User: How does a nanobody grip a helical surface crowded with acidic side chains, with a few arginines and nonpolar patches among them? My target is a division inhibitor protein from Stappiaceae.

Target sequence: MARPKVENAEIRESLLQAAEHRLRRQGSPRFSVTDLAADCRMSQSNVYRFFPNKAALMAGLAERWFEDVEVALQVEISAAESWQSKLAAFVRVQLVIKSERFDDDPDLFRAYLTLAGEHPEPVTIHVSRLRKMLEGILGAVFEGCELKRACELVEDATQLFRDPFLIARLRPRCTEERAEAVLAAVLSELEHPLVR

Starting nanobody: QVQLVESGGGLVQAGGSLRLSCAASGFTALLKTIAWFRRAPGKEREFVAAITWYRGITFYTDSVKGRFTISRDHAKNTVSLQMNSLRPEDTAVYYCAAAKGYRDYDDPDNYDYWGQGTRVTVSA

Predicted starting complex, target first:
């Protein structure tokens, strides 16, 4: 049977959907590659073509979880015109997506946090991609060490609204109203710095 | 939250083509999967095609593979279904649906938002 790249992407996504379904129902990654093979009506050897072990499968779930946020950010940032509105989108989109994920299924959200803690490479790549997006936004007005400082200010000030561990623990504080207030203060500092 | 509006249905002869469009409005950043379902007269709703909103991975029912192409456009907040080589058995009301999750993409119960449908009639 022919296996073109498009068909392989469909199969890989189907395996990830089956894995997430089990993660949701069981509240933990206590299922095997064998379980997924049965769920998807595939041979175990065919599943191993896509995920050679459970760790690879779990890393794939984390990667997809992060990629959805990254693409949503890219879409919403590209739609915004000014660097200020792009920065607002960078914070707001993360808050809304992550808080909705938590509100929809807190146990699944926490399961993904556990996966992230156990699989540091997808987290490192994700954080690097988020930083590059932020550098792209602030690069319109800052460069060099001033750009680095501006990025650090935004990251530090807005962490409550972007960090999924904080959202899970402090959900009632993670609101759009509070994020807007913090963002207004950050924008005021970036446009009219009190300290050089 | 999200509203879906289909367009592009109509009457076409067998072998012809139609392009359906699904316009999404509201906060679409929450969406993960958008799909087309269809309901033929006297039959239950059946899966046609799906696309993951952000990654663009596509799924098709076997009877439409090679003839139908699903695509999405983030700038316009639309999903399209290009239907080529249409057959009389493709006659149905076509529904756009959107989900906040990656659950079984071919199960209509996993979709949170639905359009009202657009009629496609394929004459012999």
């Amino acid at each position: 049977m022919a296996r073109p790249k498009v068909e392989n992407a469909e199969i890989r996504e189907s395996l990830l959907q089956a894995a997430e379904h089990r993660l949701r129902r069981q509240g933990s990654p206590r299922f095997s590659v064998t379980d997924l093979a049965a769920d998807c009506r595939m041979s175990q050897s065919n599943v191993y073509r896509f995920f050679p072990n459970k760790a690879a499968l779990m890393a794939g779930l984390a990667e997809r979880w992060f990629e959805d946020v990254e693409v949503a950010l890219q879409v919403e940032i590209s739609a915004a015109e000014s660097w200020q509105s792009k920065l607002a989108a960078f914070v707001r989109v993360q808050l809304v997506i992550k808080s909705e994920r938590f509100d929809d299924d807190p146990d699944l959200f926490r399961a993904y946090l556990t996966l992230a803690g156990e699989h540091p490479e997808p987290v490192t790549i994700h954080v690097s991609r988020l930083r590059k997006m932020l550098e792209g936004i602030l690069g319109a007005v800052f460069e060099g060490c001033e750009l680095k400082r501006a990025c650090e200010l935004v990251e530090d000030a807005t962490q409550l609204f972007r960090d999924p561990f904080l959202i899970a623990r402090l959900r009632p504080r993670c609101t759009e109203e509070r994020a807007e207030a913090v963002l207004a203060a950050v924008l005021s500092e970036l446009e009219h710095p009190l300290v050089r | 939250q999200v509203q879906l509006v289909e367009s592009g249905g109509g009457l076409v002869q067998a072998g012809g083509s139609l392009r359906l469009s699904c316009a999404a409005s509201g906060f679409t950043a929450l969406l993960k999967t958008i799909a087309w379902f269809r309901r033929a007269p006297g039959k239950e709703r059946e899966f046609v095609a799906a696309i993951t909103w952000y990654r663009g991975i596509t799924f098709y029912t076997d009877s439409v593979k090679g003839r139908f192409t699903i695509s999405r456009d983030h700038a316009k907040n639309t999903v399209s279904l290009q239907m080529n080589s249409l057959r009389p058995e493709d006659t149905a009301v076509y529904y756009c649906a959107a989900a906040k999750g990656y659950r079984d993409y071919d199960d209509p119960d996993n979709y949170d938002y639905w359009g009202q449908g657009t009629r496609v009639t394929v004459s012999a």

Expert: It has to cover nonpolar surface while compensating any charges it shields from water. Every structure and binding change here is a computational prediction, not an observation. Numbering runs sequentially along each chain, without an antibody scheme. Each candidate is compared with the working design, the best so far.

User: True or false: Tyr54 to Glu with Phe59 to Asn would favor binding.

Expert: False; predicted binding is far worse. In the starting CDR2 loop, Tyr54 rests against the target's Asp68, Val71 and Ala72, and Phe59 against its Glu10 and Glu13. The candidate has no reliable pose, but losing both rings while adding negative charge near Asp68 is a plausible cause.

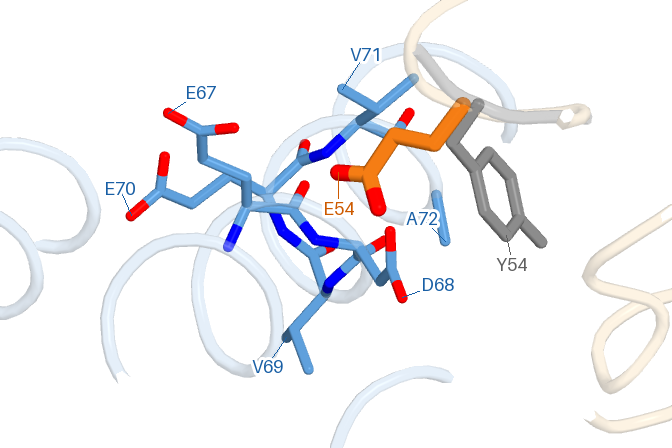
Tyr54 to Glu, overlaid on the earlier pose, with the old side chain gray, the new one orange, and target residues including Asp68 and Val71 blue. Only one of the repeated predictions is pictured each time, with dashes for its possible hydrogen bonds; the description keeps to bonds found in a majority of the models.

User: Imagine changing Arg55 to Ser, Ile57 to Val and Phe59 to Met. How would affinity compare?

Expert: Predicted affinity is much lower. Arg55 forms salt bridges with the target's Glu13 and Glu67, while Ile57 and Phe59 cover its Glu10 and Glu13. The new contacts are uncertain, though serine cannot supply those bridges. The start remains the working design.

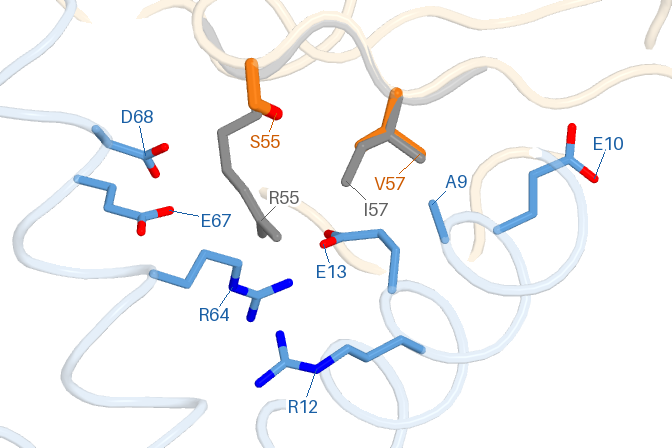
Arg55 to Ser and Ile57 to Val, overlaid on the earlier pose near target Glu10, Glu13 and Glu67.

User: Give the expected outcome of Thr52 to Arg, Tyr54 to Ala and Arg103 to Tyr.

Expert: Likely improved, and all three carry forward. Arg52 keeps threonine's contact with target Glu13, adding a salt bridge there and a hydrogen bond to target Gln17. Ala54 retains only Val71 of tyrosine's partners. Tyr103 lies against target Arg24, where arginine put like charges together. Relieving that repulsion may help, but no substitution is isolated.

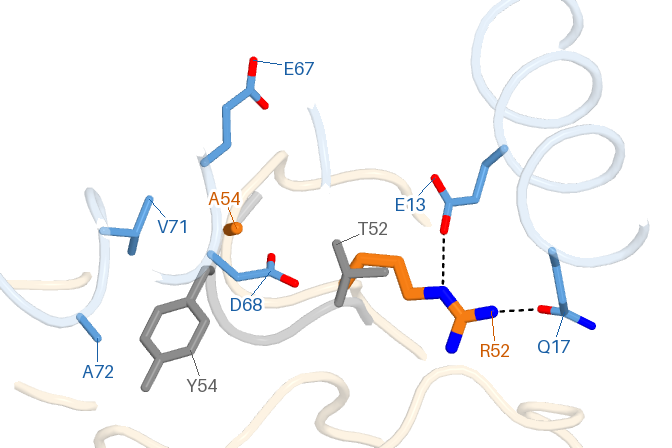
Tyr54 to Ala and Thr52 to Arg, with target Glu13, Gln17 and Val71.

User: What's the likely effect of Ala54 to Asn, Tyr103 to Glu and Asp104 to Leu?

Expert: Likely no real change, so none is kept. Asn54 reaches beyond target Val71 to touch Glu67 and hydrogen-bond to Asp68, and Glu103 forms a salt bridge with target Arg24. However, Leu104 gives up the aspartate's hydrogen bond to target Gln17. The gains and the loss may cancel.

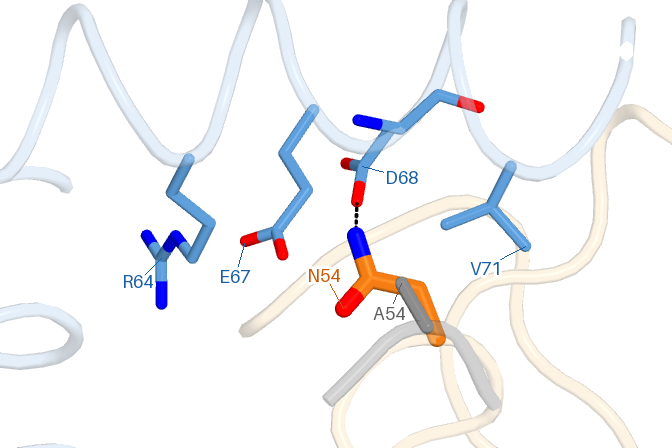
Ala54 to Asn, with target Glu67, Asp68 and Val71.

User: Do Phe27 to Tyr and Arg52 to Asn push affinity up or down?

Expert: Down, by prediction. Tyr27 keeps the ring's contact with target Val96 and adds Arg92, but Asn52 hardly reaches target Glu13 and loses arginine's salt bridge and hydrogen bond. Poorer packing there could be responsible, as could the added hydroxyl at 27.

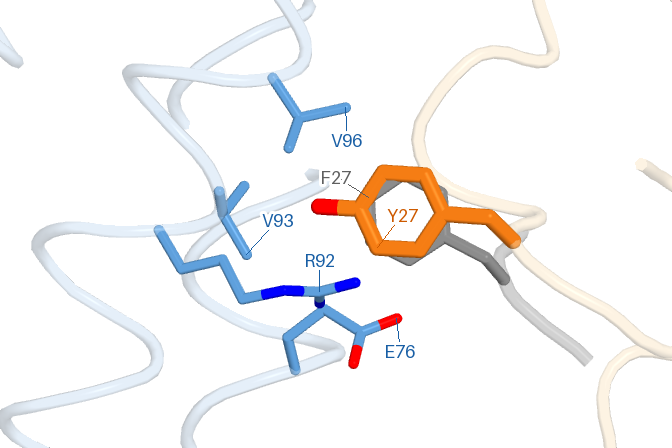
Phe27 to Tyr, with target Arg92 and Val96.

User: Your verdict on Arg52 to Thr with Ile57 to Val: help, hindrance or neither?

Expert: A predicted help, making this the working design. Thr52 still lies against target Glu13, without arginine's polar bonds, and Val57 meets target Ala9 and Glu13 just as isoleucine does. The contacts don't explain the gain, though they suggest that the salt bridge from 52 is dispensable.

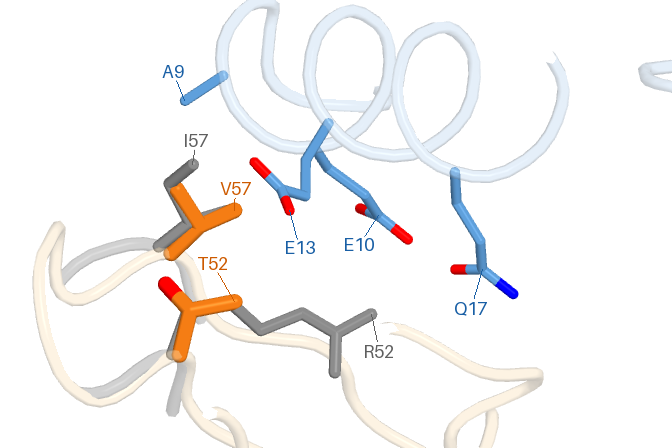
Ile57 to Val and Arg52 to Thr, with target Ala9, Glu13 and Gln17.

User: True or false: Val57 to Asp, Thr58 to Tyr and Tyr102 to Asp would favor binding.

Expert: False; a large loss is predicted, with no dependable placement. Tyr102, in CDR3, sits against target Arg64 and Asp68 and hydrogen-bonds to the latter, whereas Thr58 only grazes target Glu10. Aspartates at 57 and 102 would face the target's Glu13 and Asp68, probably repelling them.

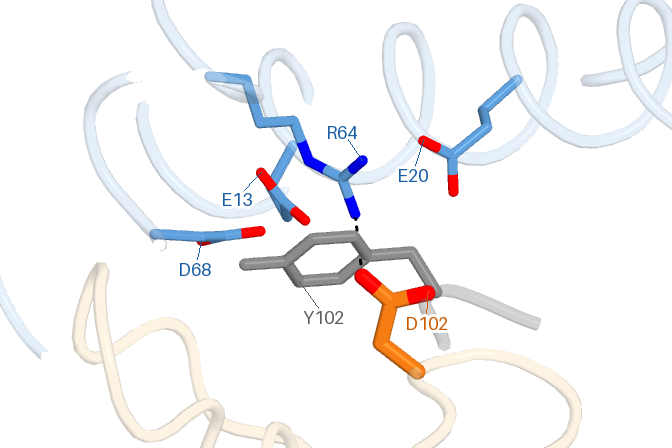
Tyr102 to Asp, with target Arg64 and Asp68.

User: Suppose the only differences are Ala54 to Tyr, Lys100 to His and Tyr102 to Glu. How does affinity compare?

Expert: It is expected to be far lower. No clear pose emerges, so the reasons are inferred. Mostly neutral histidine would replace Lys100's salt bridge to target Glu100 poorly, Glu102 would bring negative charge toward target Asp68, and Tyr54 adds bulk beside target Val71.

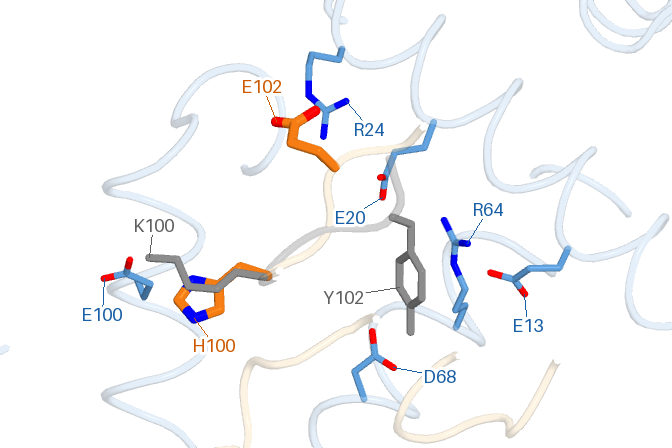
Tyr102 to Glu and Lys100 to His, overlaid on the earlier pose near target Arg64, Asp68 and Glu100.

User: Report the expected outcome of Ala29 to Tyr, Thr58 to Arg and Tyr105 to Leu.

Expert: Likely comparable, so the working design stands. Ala29 touches only target Ile97, while Tyr29 also spreads over Ala72, Glu76, Val93 and Val96. Meanwhile the binder's Phe27 loses its contacts, so one ring may simply stand in for another. Binder positions 58 and 105 remain peripheral.

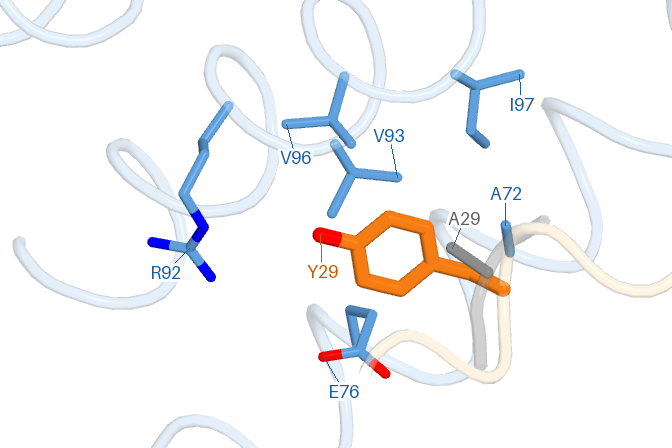
Ala29 to Tyr, with target Ala72, Glu76, Val93, Val96 and Ile97.

User: What are Phe27 to Thr and Arg55 to Phe likely to do?

Expert: Likely a large loss in binding. In the working design, Phe27 covers target Arg92, Val93 and Val96, and Arg55 pairs with target Glu63 and Glu67. The candidate cannot be placed with confidence, but it presumably sacrifices both nonpolar packing and charge pairing.

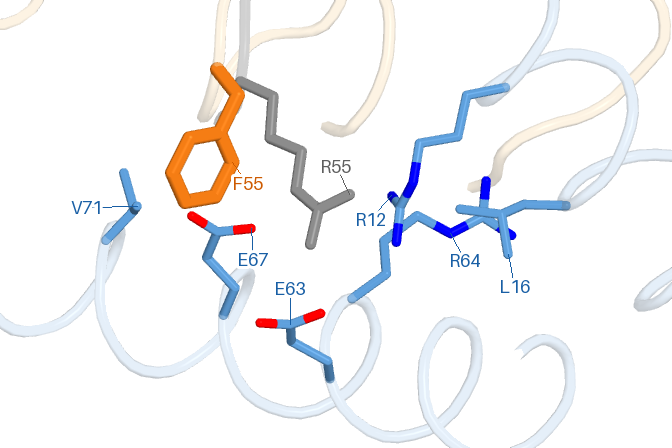
Arg55 to Phe, overlaid on the earlier pose near target Arg12, Glu63 and Glu67.

User: Which way do Ala54 to Glu and Thr58 to Ala move affinity?

Expert: Sharply down in the prediction, leaving the pose unresolved. Ala54 sits against target Val71, while Thr58 has little contact to lose. Glutamate near the target's Glu67 and Asp68 is the likelier culprit, although Thr58 could support the loop's shape.

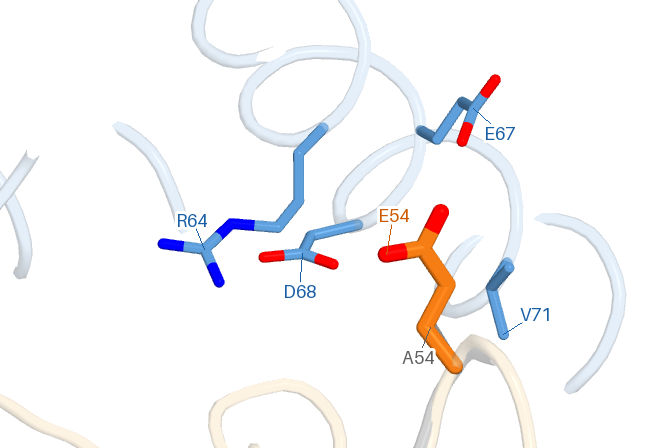
Ala54 to Glu, with target Glu67, Asp68 and Val71.

User: Are Leu30 to Thr, Thr52 to Ser and Tyr102 to Thr a help, a hindrance or neither?

Expert: A major hindrance, as modelled. Leu30 spans target Val96, Ile97 and Glu100, but Thr30 keeps only Ile97. Ser52 loses steady contact with target Glu13. Thr102 leaves target Arg64 and Asp68 to hydrogen-bond with Glu20 and Arg24. The new polar bonds apparently cannot repay the lost packing.

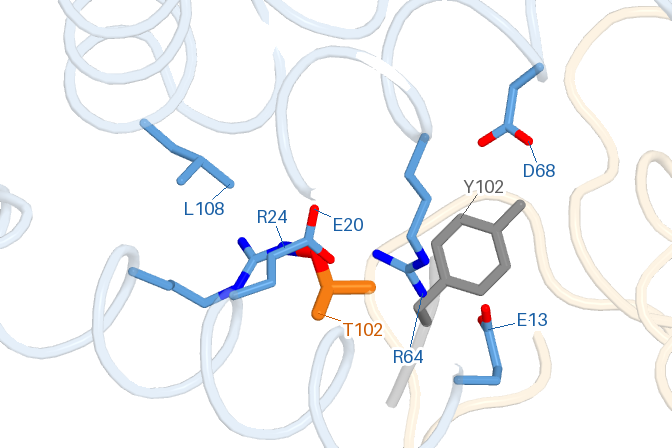
Tyr102 to Thr, with target Glu20, Arg24, Arg64 and Asp68.

User: True or false: Ala54 to Val with Phe59 to Leu would favor binding.

Expert: False; computed binding is far poorer. Val54 adds target Glu67 and Asp68 to alanine's Val71 contact, but Leu59 only brushes target Glu10, where phenylalanine covers Glu10 and Glu13. The binder's Arg55 and His74 also lose packing. Either the missing ring or crowding by branched valine could unsettle the fit.

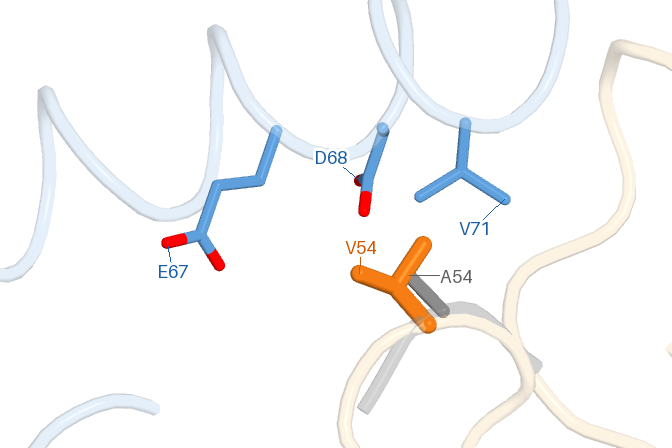
Ala54 to Val, with target Glu67, Asp68 and Val71.

User: Picture a candidate with Leu30 to Tyr, Thr52 to His and Tyr103 to Gln. How would its affinity compare?

Expert: Much lower, by prediction, and without a trustworthy pose. Larger rings may not fit where Leu30 meets target Val96, Ile97 and Glu100, or where Thr52 meets target Glu13. Tyr103's contact with target Arg24 is also at stake, so the cause stays open.

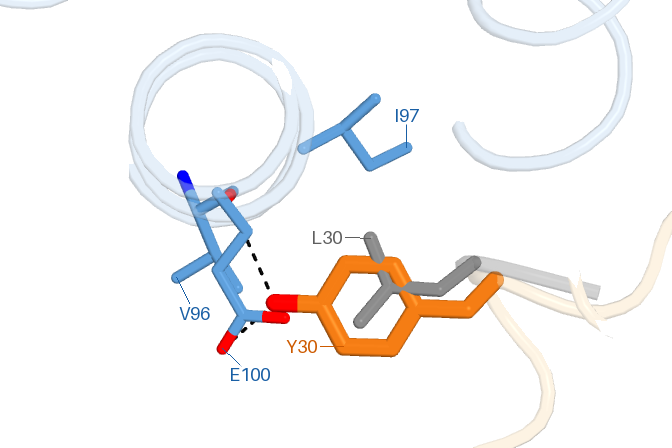
Leu30 to Tyr, with target Val96, Ile97 and Glu100.

User: What's the likely effect of Lys32 to Leu and Tyr103 to Ser?

Expert: Likely a gain, and both are kept. Lys32 lies against target Asp68 but also near target Arg101. Leucine preserves the contact without the like charge, which may explain the benefit. Ser103 scarcely reaches target Arg24, suggesting that tyrosine's packing there is unnecessary, though the two effects cannot be separated.

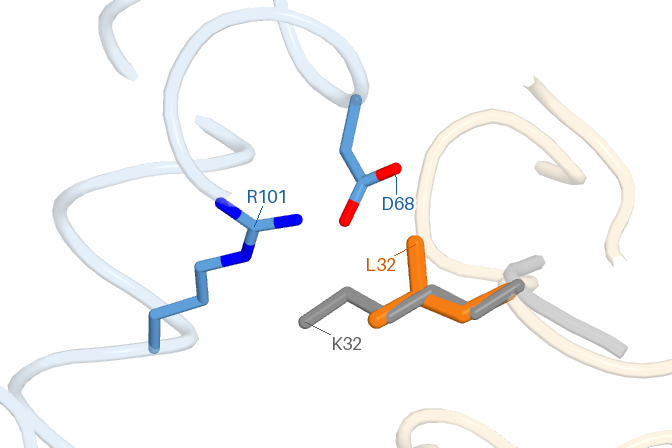
Lys32 to Leu, with target Asp68 and Arg101.

User: Which design ranks highest overall?

Expert: That last candidate, predicted to bind far better than the start, with a moderately confident interface. Its net substitutions are Lys32 to Leu, Tyr54 to Ala, Ile57 to Val and Arg103 to Ser.

Final sequence: QVQLVESGGGLVQAGGSLRLSCAASGFTALLLTIAWFRRAPGKEREFVAAITWARGVTFYTDSVKGRFTISRDHAKNTVSLQMNSLRPEDTAVYYCAAAKGYSDYDDPDNYDYWGQGTRVTVSA

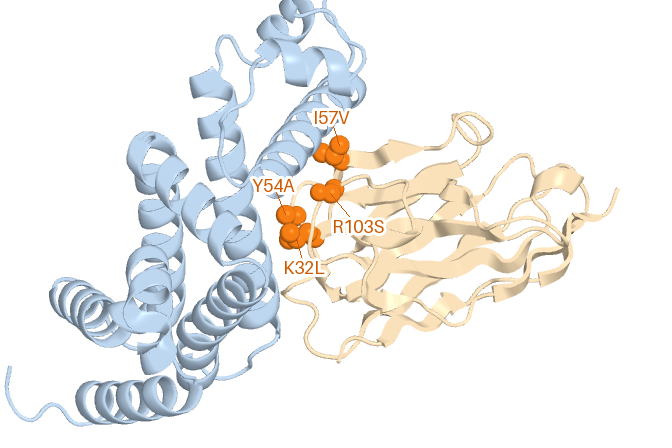
The final complex, with the target pale blue, the binder pale orange, and side chains that differ from the start as orange spheres.

User: What does this target want from a binder?

Expert: The predictions favor aromatic rings against its charged helices: Tyr102 on target Arg64 and Asp68, and Phe59 on target Glu10 and Glu13. They favor positive charge where it finds a partner, with Arg55 at target Glu67 and Lys100 at target Glu100 and Asp104. The binder's Phe27, Ala29 and Leu30 supply nonpolar cover for target Val96 and Ile97.

Around these, the preferred binder residues are compact at Thr52, Ala54 and Val57, and uncharged at 32 and 103, which face target arginines. The predictions argue against acids at 54, 57 or 102, and against replacing Leu30, Arg55, Phe59 or Tyr102. Because every candidate combines substitutions, each of these preferences remains an inference.